Antibody substitutions against a Heimdallarchaeum NIPSNAP domain-containing protein

The site on this NIPSNAP domain-containing protein from Heimdallarchaeum posed a problem of mixed chemistry. Its helices, loops and strand edges placed glutamates beside lysines and arginines, with hydrophobic side chains in between. An antibody Fv had to cover the nonpolar patches while accommodating the charges it shielded from water. All structures and binding outcomes here were predictions, with no experimental measurement behind them.

Target sequence: MSKKPGIYYIVMFDWPEEVSSELSKKVREFHELVEKALWIREIVAASGGIGIGATSIWLFWLQDYTDLNKLLRSEEEISKFYHEWTKEMQNVETMVREEVIFV

Starting Fv: VH: EVQLVESGGGLVQPGGSLRLSCAASGYTFPIKYMNWVRQAPGKGLEWVGDIRFLSGTANYNQNFKDRFTISRDKSKNTAYLQMNSLRAEDTAVYYCARPDQERRYSLALAYWGQGTLVTVSS VL: DIQMTQSPSSLSASVGDRVTITCRASESISSLLLSNLNWFQQKPGKAPKLLIYSASSLQSGVPSRFSGSGSGTDFTLTISSLQPEDFATYYCHQDKLRTSAFGQGTKVEIK

This is the structural model for those sequences.
Amino acid sequence: MSKKPGIYYIVMFDWPEEVSSELSKKVREFHELVEKALWIREIVAASGGIGIGATSIWLFWLQDYTDLNKLLRSEEEISKFYHEWTKEMQNVETMVREEVIFV
Amino acid sequence: EVQLVESGGGLVQPGGSLRLSCAASGYTFPIKYMNWVRQAPGKGLEWVGDIRFLSGTANYNQNFKDRFTISRDKSKNTAYLQMNSLRAEDTAVYYCARPDQERRYSLALAYWGQGTLVTVSS
Amino acid sequence: DIQMTQSPSSLSASVGDRVTITCRASESISSLLLSNLNWFQQKPGKAPKLLIYSASSLQSGVPSRFSGSGSGTDFTLTISSLQPEDFATYYCHQDKLRTSAFGQGTKVEIK
């Protein structure tokens, strides 16, 4: 029996033209924090790591909007790092989509 | 409450294959990670790999990547370890283990099965 | 891959002794809010039992005589007053970024 449909929170962005070693380290550490956040079902990074000229996508597979609030609007430490991450990226666009379950 | 039960161990010849199962129960949340850890007789613990249950994405100890495959069946809350091209040095007790999912930022393996013995000999 | 080295490999101690076991990682395993170091106890014929997670946090049901400390590459497990049930093998374990490795173990024996 399928689980309750989740939601996908999608962050599309470009890397800045110059990526310092400090920024690269911050992004890797944010990714580690996301991987250890057990309430995040999965993260999918399209281009993975740091690349020049590539449009990047990070997709967060979450259970519901309560979990999205933990990422976006709480005093959780992960929310602080999320906002620091998006602040350093360029052309950030976000969207939410509900999971489609084919029966 | 929380229980992990390994099965599928036994005697197998070198070059053979064996599939282990780890059935999980007693959870209120979906499993995110399941780990396989082995211990040869008289030796230390050796991490074999893990699997992210929802996506099915697995990570492996480099020593096993070519011969072992971790998979899962979400509907049965069960992880599998497929072992191929078995060698005598693969003789070990194989455990499954997982984090306590009520902890926010720790993957420490709080729950372990009792282990299943795999013996590889002619 | 991150290698974990424990010291000593074995030790002999008496009930009541203070026991210290160290663990060194080949590169830093601490980052942001994360200390990616755990300690396990294992008795013969039994599965490992988690003692300490996140370097210094005590697992539920574990006696307070166990404590962990350290950061970066160097970590310590301390048993403040060894009890008869503490004679076992102890493993450190790192779990940085979905890779994992155990130290080789430290056997604590009765003197």

Binder residues carry HC for the heavy chain or LC for the light chain, and residues with neither label belong to the target. Numbering is sequential along each chain rather than by an antibody scheme. Each step was made from and compared with the reference, the best design up to that point, which at first was the starting Fv.

Step 1 made HC p.Tyr105Leu/p.Ser106Tyr, and predicted binding was weaker. HC Tyr105, in CDR-H3, had rested against target Leu33 and Ala37 and hydrogen-bonded to Glu76, while HC Ser106 only grazed Lys36 and Leu38. The variant could not be placed reliably. Leucine lacks the hydroxyl and reach of tyrosine, and the new ring next door may have crowded the loop.

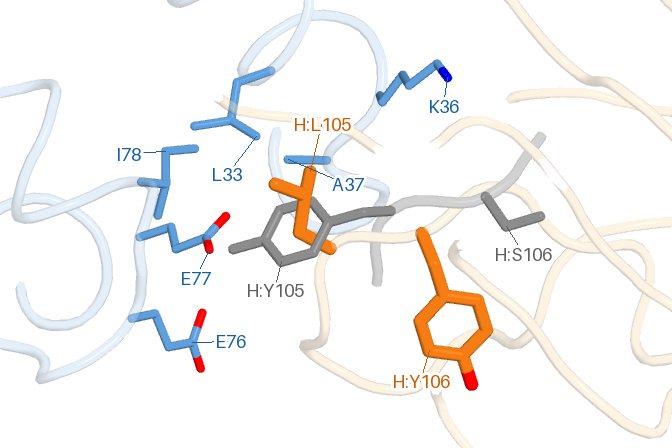
HC p.Tyr105Leu/p.Ser106Tyr near target Leu33, Ala37 and Glu76, with old side chains gray, new ones orange and target residues blue. Dashes in these pictures mark polar contacts in a single prediction; the text follows the consensus of the predictions, so the two can differ.

With HC p.Arg52Lys and LC p.Leu97Phe in step 2, the modelled interface improved, and this became the reference. HC Lys52, in CDR-H2, kept the arginine's salt bridges to target Glu35 and Glu42 but gave up a hydrogen bond to the Arg41 backbone. In CDR-L3, LC Phe97 lay against Glu32 as the leucine had, reached Arg28 too, and bonded to Glu32 through its backbone. Broader coverage of the helix with the charge pairing intact plausibly helped, though neither substitution was tested alone.

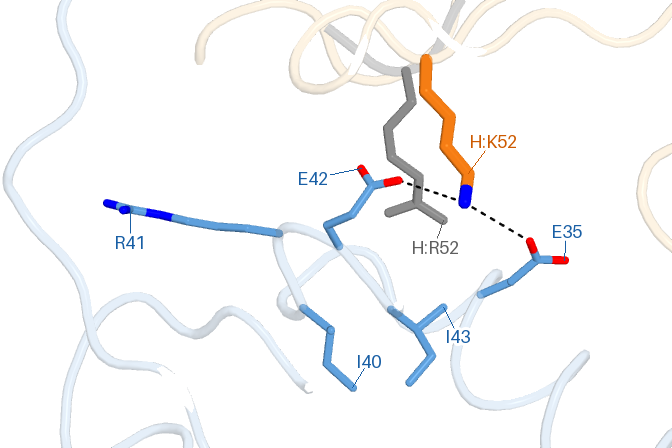
HC p.Arg52Lys beside target Glu35, Arg41 and Glu42.

Step 3, LC p.Ser31Lys/p.Asp95Ser, was predicted to be damaging. LC Asp95, in CDR-L3, had held target Lys36 by a salt bridge and a backbone hydrogen bond, and LC Ser31, in CDR-L1, had touched Glu29. No dependable model of the complex emerged. Removing an acid and adding a base near Lys36 probably spoiled the local charge balance.

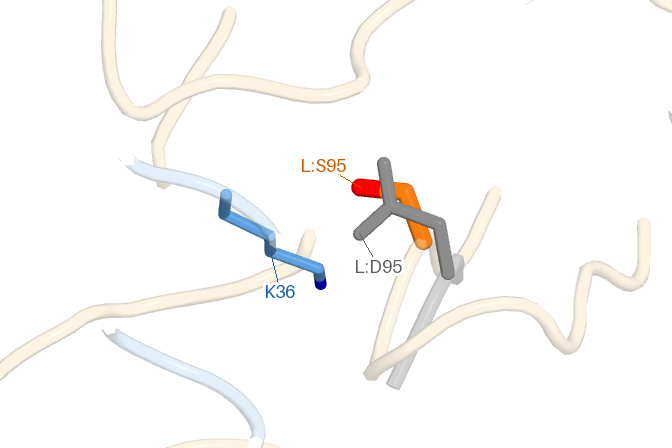
LC p.Asp95Ser near target Lys36, overlaid on the reference pose.

Predicted affinity was lower for step 4, HC p.Gln101Glu with LC p.Asp95Gly. HC Gln101, in CDR-H3, had only brushed target Leu38, so the more evident loss was the LC Asp95 carboxylate facing Lys36. Glycine could also have loosened CDR-L3, but the binding mode was too uncertain to tell.

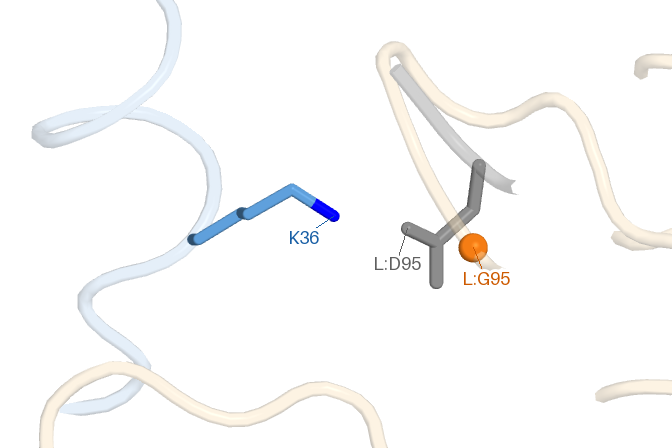
LC p.Asp95Gly beside target Lys36.

Step 5 paired HC p.Tyr33Thr with LC p.Leu34Gln and was predicted to destabilize the complex severely. In CDR-H1, HC Tyr33 had bonded to the backbone of target Glu35 and leaned on Leu38. In CDR-L1, LC Leu34 had nestled against Glu32, Leu33 and Lys36. The variant found no convincing placement, perhaps because threonine was too short and glutamine too polar to take over those roles.

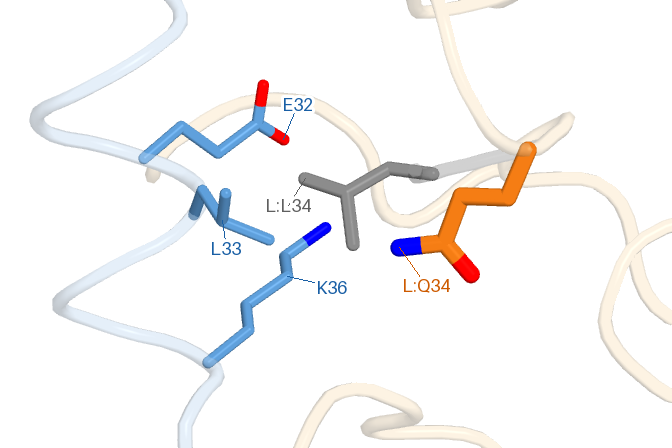
LC p.Leu34Gln near target Glu32, Leu33 and Lys36, superimposed on the reference pose.

HC p.Leu54Asp and LC p.Leu32Gly, in step 6, were predicted to be advantageous and were carried forward. HC Asp54, in CDR-H2, stayed against target Arg41 and Trp61 as the leucine had, and added a salt bridge to Arg41. LC Gly32 gave up the leucine's contacts with Phe30, Leu33 and Phe81 and hardly reached Glu29. Elsewhere, HC Lys32 gained a bond to the Val34 backbone and HC Tyr33 one to Glu35. The new charge pair may have outweighed the lost packing, or glycine may have let CDR-L1 settle better.

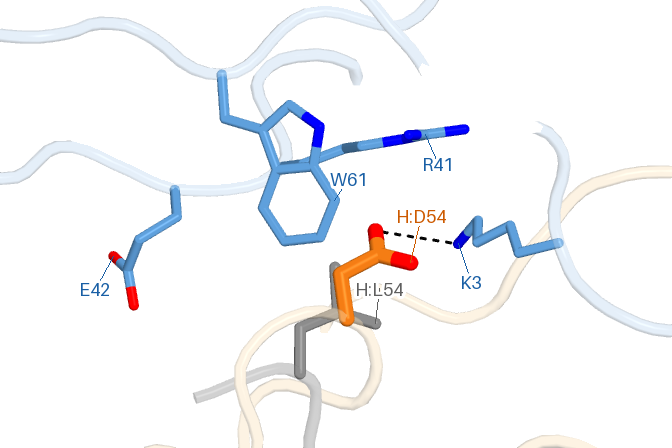
HC p.Leu54Asp among target Lys3, Arg41 and Trp61.

In step 7, LC p.Ser31Asp/p.Leu34Gln made predicted binding much weaker. LC Asp31 traded the serine's hydrogen bond to target Glu32 for a salt bridge to Lys36, while LC Asp95 lost both its bonds to that lysine. LC Gln34 retained only a faint touch on Lys36. The new salt bridge thus seemed merely to replace an existing one, while the leucine's packing on the helix disappeared.

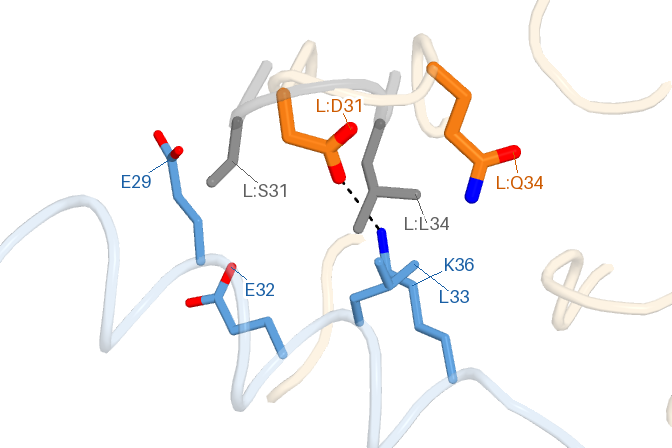
LC p.Ser31Asp/p.Leu34Gln facing target Glu32, Leu33 and Lys36.

The modelled interface deteriorated sharply in step 8, with HC p.Arg104Ala and LC p.Asn36Arg. HC Arg104 had formed a salt bridge with target Glu76, and LC Asn36 had hydrogen-bonded to Glu32 and Lys36. The variant's position on the target was unresolved. Alanine cannot pair with an acid, and a long cation beside Lys36 would probably be both crowded and repelled.

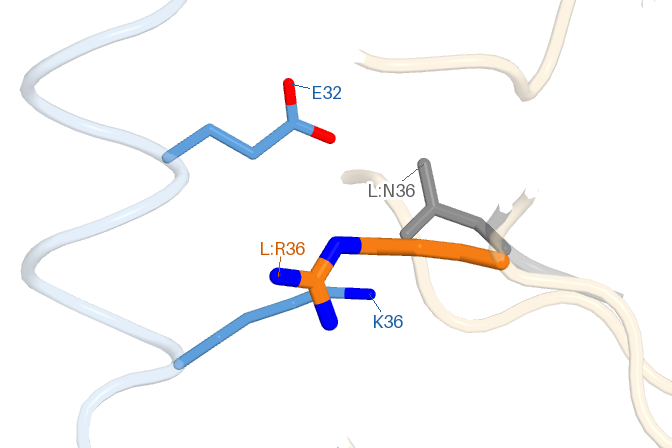
LC p.Asn36Arg near target Glu32 and Lys36, laid over the reference pose.

Step 9 introduced HC p.Thr57Tyr/p.Tyr105Val, for which predicted affinity was far lower. HC Thr57, in CDR-H2, had hydrogen-bonded to target Glu42, and HC Tyr105 had spanned Leu33, Ala37 and Ile78 while bonding to Glu76. No trustworthy pose resulted. Valine was presumably too small for that patch, and the added tyrosine may have fitted poorly beside Glu42.

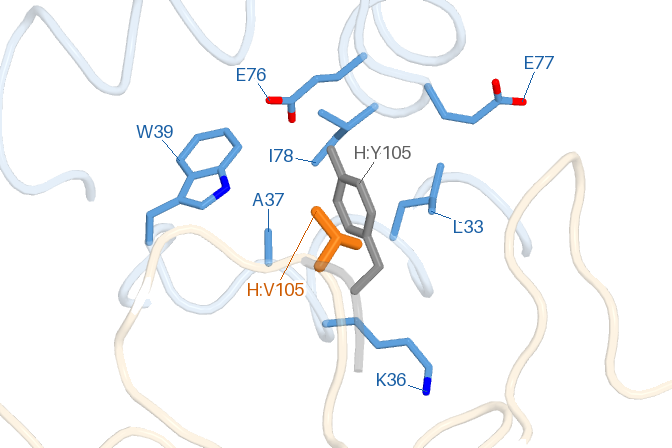
HC p.Tyr105Val near target Leu33, Ala37, Glu76 and Ile78.

Step 10, HC p.Asp54Glu/p.Tyr105Phe, was predicted to be highly damaging. Both residues kept their packing, HC Glu54 on target Arg41 and Trp61, and HC Phe105 on Leu33, Ala37 and Ile78. However, the salt bridge to Arg41 and the hydrogen bond to Glu76 vanished, and LC Phe97 also lost some contact. Even these conservative substitutions removed polar bonds, which suggested that the exact placement of polar groups mattered.

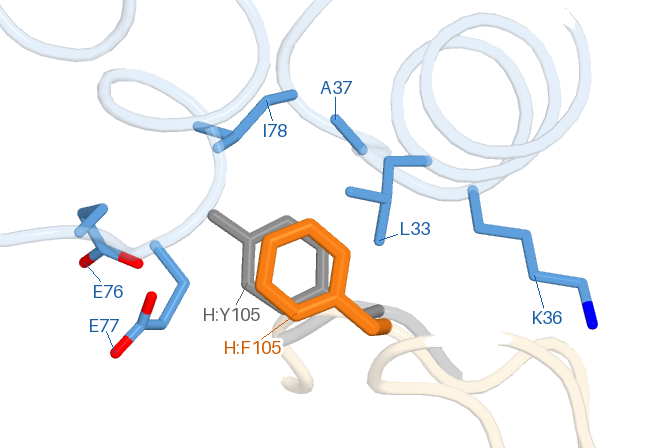
HC p.Tyr105Phe beside target Leu33, Ala37, Glu76 and Ile78.

For HC p.Pro30Gln with LC p.Asp95Ile in step 11, predicted binding was much weaker, and no credible complex was modelled. HC Pro30 had scarcely met target Gln63, although it may have shaped CDR-H1. Isoleucine in place of LC Asp95 offered the charge of Lys36 only hydrocarbon, a likely penalty.

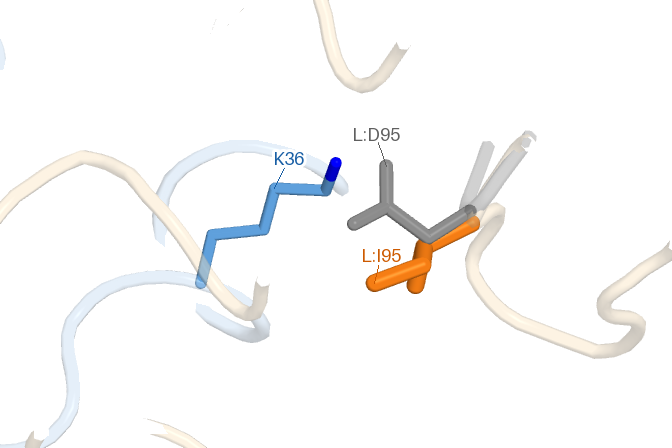
LC p.Asp95Ile near target Lys36, shown on the reference pose.

HC p.Asp54Ser/p.Tyr105Trp, in step 12, was predicted to destabilize the complex greatly. Serine removed the charge that had paired with target Arg41. Tryptophan kept an aromatic ring but was bulkier and lacked the hydroxyl that had reached Glu76. With the pose in doubt, either could have been responsible.

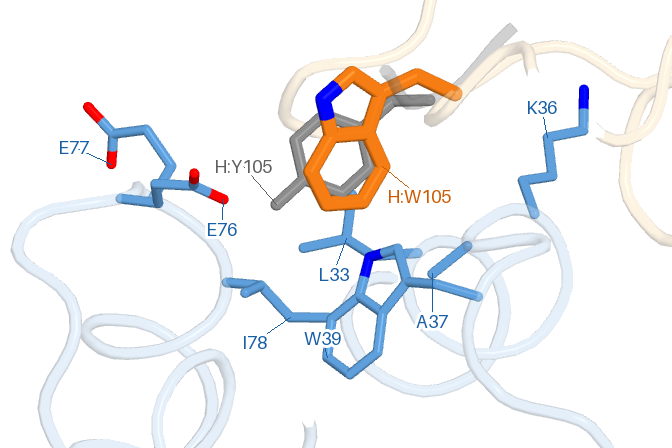
HC p.Tyr105Trp near target Leu33, Trp39, Glu76 and Ile78.

Step 13 made HC p.Lys32Phe/p.Gln101Phe, and the modelled interface deteriorated badly. HC Lys32, in CDR-H1, had hydrogen-bonded to the backbone of target Val34, Glu35, Ala37 and Ile40, apparently capping the exposed carbonyls at the end of the helix. Phenylalanine cannot donate such bonds and kept only a contact with Leu38. HC Phe101 lost the glutamine's bond to the Leu38 backbone and made little contact in return.

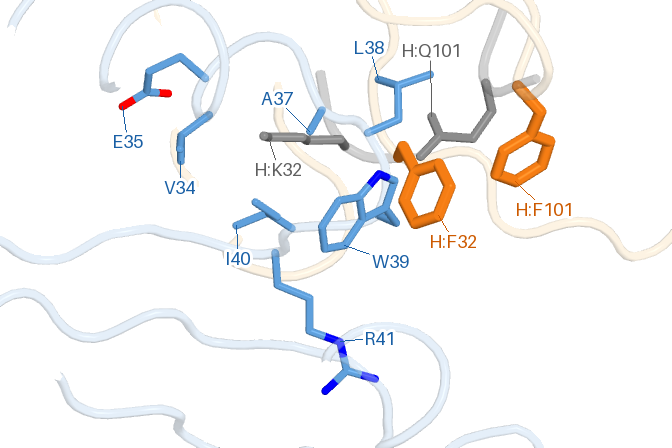
HC p.Lys32Phe/p.Gln101Phe along target Val34, Glu35, Ala37, Leu38 and Ile40.

Predicted affinity was far lower after LC p.Gly32Leu/p.Asp95Thr in step 14, with no reliable placement. The leucine replaced a glycine that had just skimmed target Glu29, and the threonine removed the charge facing Lys36. Since earlier references had accommodated LC Leu32, the loss of LC Asp95 was the likelier cause.

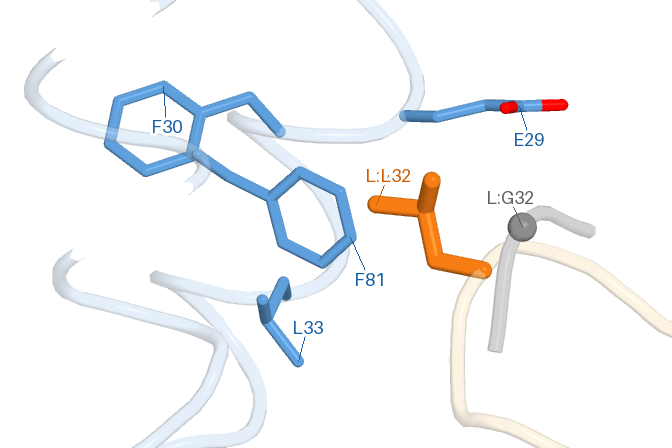
LC p.Gly32Leu near target Glu29, Phe30, Leu33 and Phe81.

Step 15 combined HC p.Gln101Ile with LC p.Asn36Asp and was predicted to be tolerated, with no clear change, so the reference stayed. HC Ile101 gave up the bond to the backbone of target Leu38. LC Asp36 exchanged the asparagine's hydrogen bonds for a salt bridge to Lys36 and an unfavorable closeness to Glu32. LC Asp95 lost its own salt bridge, while LC Lys96 gained one with Glu32. Gains and losses appeared to cancel, with Lys36 still paired to an acid.

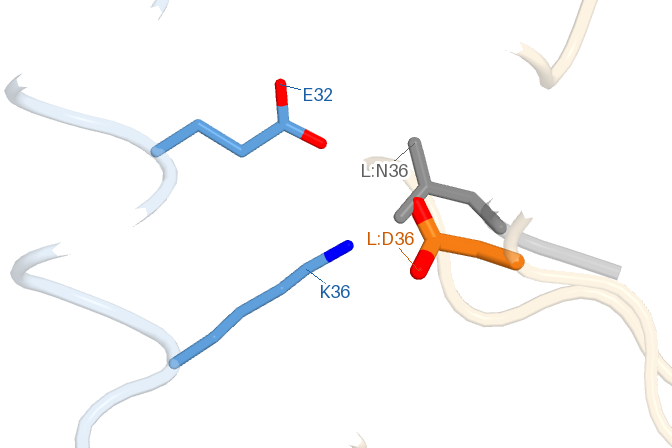
LC p.Asn36Asp beside target Glu32 and Lys36.

In step 16, HC p.Arg103Asp with LC p.Leu33Pro was predicted to stabilize the complex and became the reference. HC Arg103 had been marginal to target Leu38, whereas the aspartate hydrogen-bonded to the Leu38 backbone and both bonded to and lay against Trp39. LC Pro33 kept the leucine's contacts with Glu77 and Phe81 and added target Leu33. HC Gln101 lost its bond to Leu38. A short acceptor seemed to suit this target loop, and proline may also have stiffened CDR-L1, so the credit could not be divided.

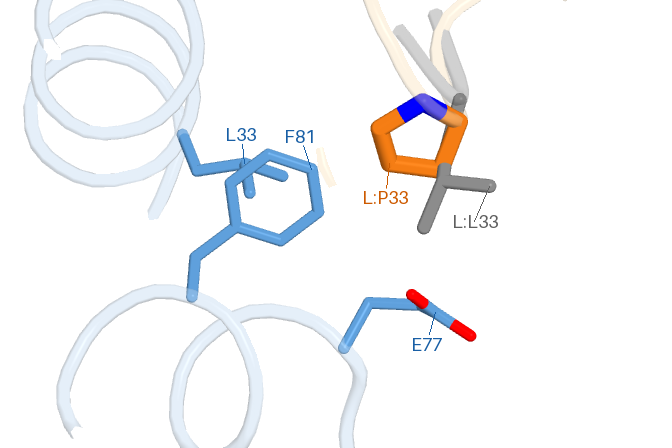
LC p.Leu33Pro against target Leu33, Glu77 and Phe81.

HC p.Ser106Ala and LC p.Leu34Val made up step 17, where predicted binding was much weaker. HC Ala106 stayed as peripheral to target Lys36 as the serine had been. LC Val34 lost the leucine's contact with Glu32 and only just reached Leu33. LC Pro33 also left target Leu33, and HC Asp103 left Trp39. Valine was probably too short, although the missing serine hydroxyl might have altered CDR-H3.

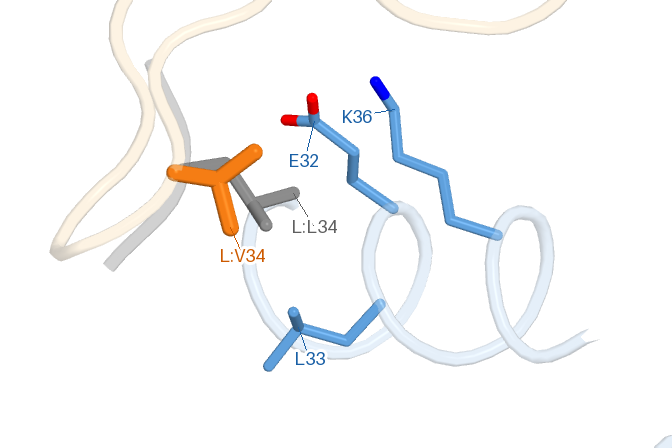
LC p.Leu34Val near target Glu32, Leu33 and Lys36.

Step 18 introduced HC p.Tyr105Phe with LC p.Leu34Phe, and predicted affinity was lower. HC Phe105 kept most of the tyrosine's packing but lost its hydrogen bonds to target Trp39 and Glu76. LC Phe34 stayed on Leu33 but shifted from Glu32 to Glu77, and LC Asp95 and LC Phe97 lost their backbone bonds to the target. The larger ring may have nudged the light chain out of position.

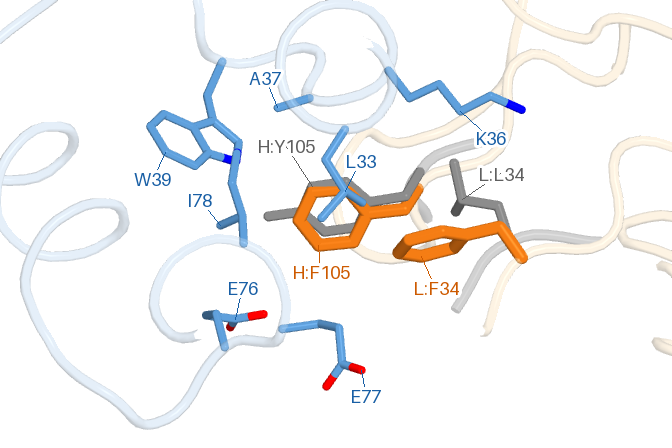
HC p.Tyr105Phe and LC p.Leu34Phe near target Leu33, Trp39, Glu76 and Glu77.

The best design overall came from step 16 and carried HC p.Arg52Lys/p.Leu54Asp/p.Arg103Asp and LC p.Leu32Gly/p.Leu33Pro/p.Leu97Phe. Its predicted binding was much stronger than that of the starting Fv, though confidence in the modelled interface was only moderate.

Final Fv: VH: EVQLVESGGGLVQPGGSLRLSCAASGYTFPIKYMNWVRQAPGKGLEWVGDIKFDSGTANYNQNFKDRFTISRDKSKNTAYLQMNSLRAEDTAVYYCARPDQEDRYSLALAYWGQGTLVTVSS VL: DIQMTQSPSSLSASVGDRVTITCRASESISSGPLSNLNWFQQKPGKAPKLLIYSASSLQSGVPSRFSGSGSGTDFTLTISSLQPEDFATYYCHQDKFRTSAFGQGTKVEIK

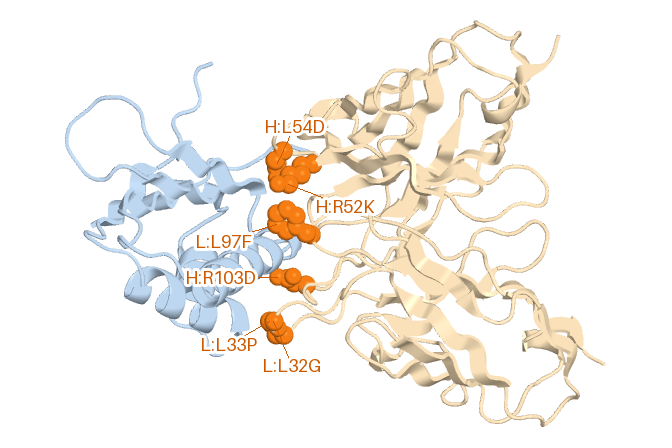
The whole final complex, with the target pale blue, the binder pale orange and side chains that differ from the start as orange spheres.

Because substitutions came in pairs, the preferences at single positions remained inferences. On the heavy chain, the predictions favored a donor for the target's exposed backbone carbonyls at HC Lys32, with HC Tyr33 bonding to Glu35 and a cation at HC Lys52 between Glu35 and Glu42. They favored short acids at HC Asp103, facing Leu38 and Trp39, and at HC Asp54, whose salt bridge had moved from Arg41 to Lys3 in the final model. HC Tyr105 supplied both a ring for the patch of Leu33, Ala37 and Ile78 and a hydroxyl for Trp39 and Glu76.

On the light chain, the predictions favored an acid for target Lys36 at LC Asp95, supported by small polar side chains at LC Ser31 and LC Asn36. The helical surface suited a medium-sized aliphatic residue at LC Leu34, compact residues at LC Gly32 and LC Pro33, and a ring at LC Phe97. Every variant that replaced HC Tyr105, LC Leu34 or LC Asp95 fared worse in the models. The predictions also argued against new cations near Lys36 and against trading hydrogen-bonding side chains for hydrophobic bulk, while extra acids near Lys36 appeared only to compete for the same partner.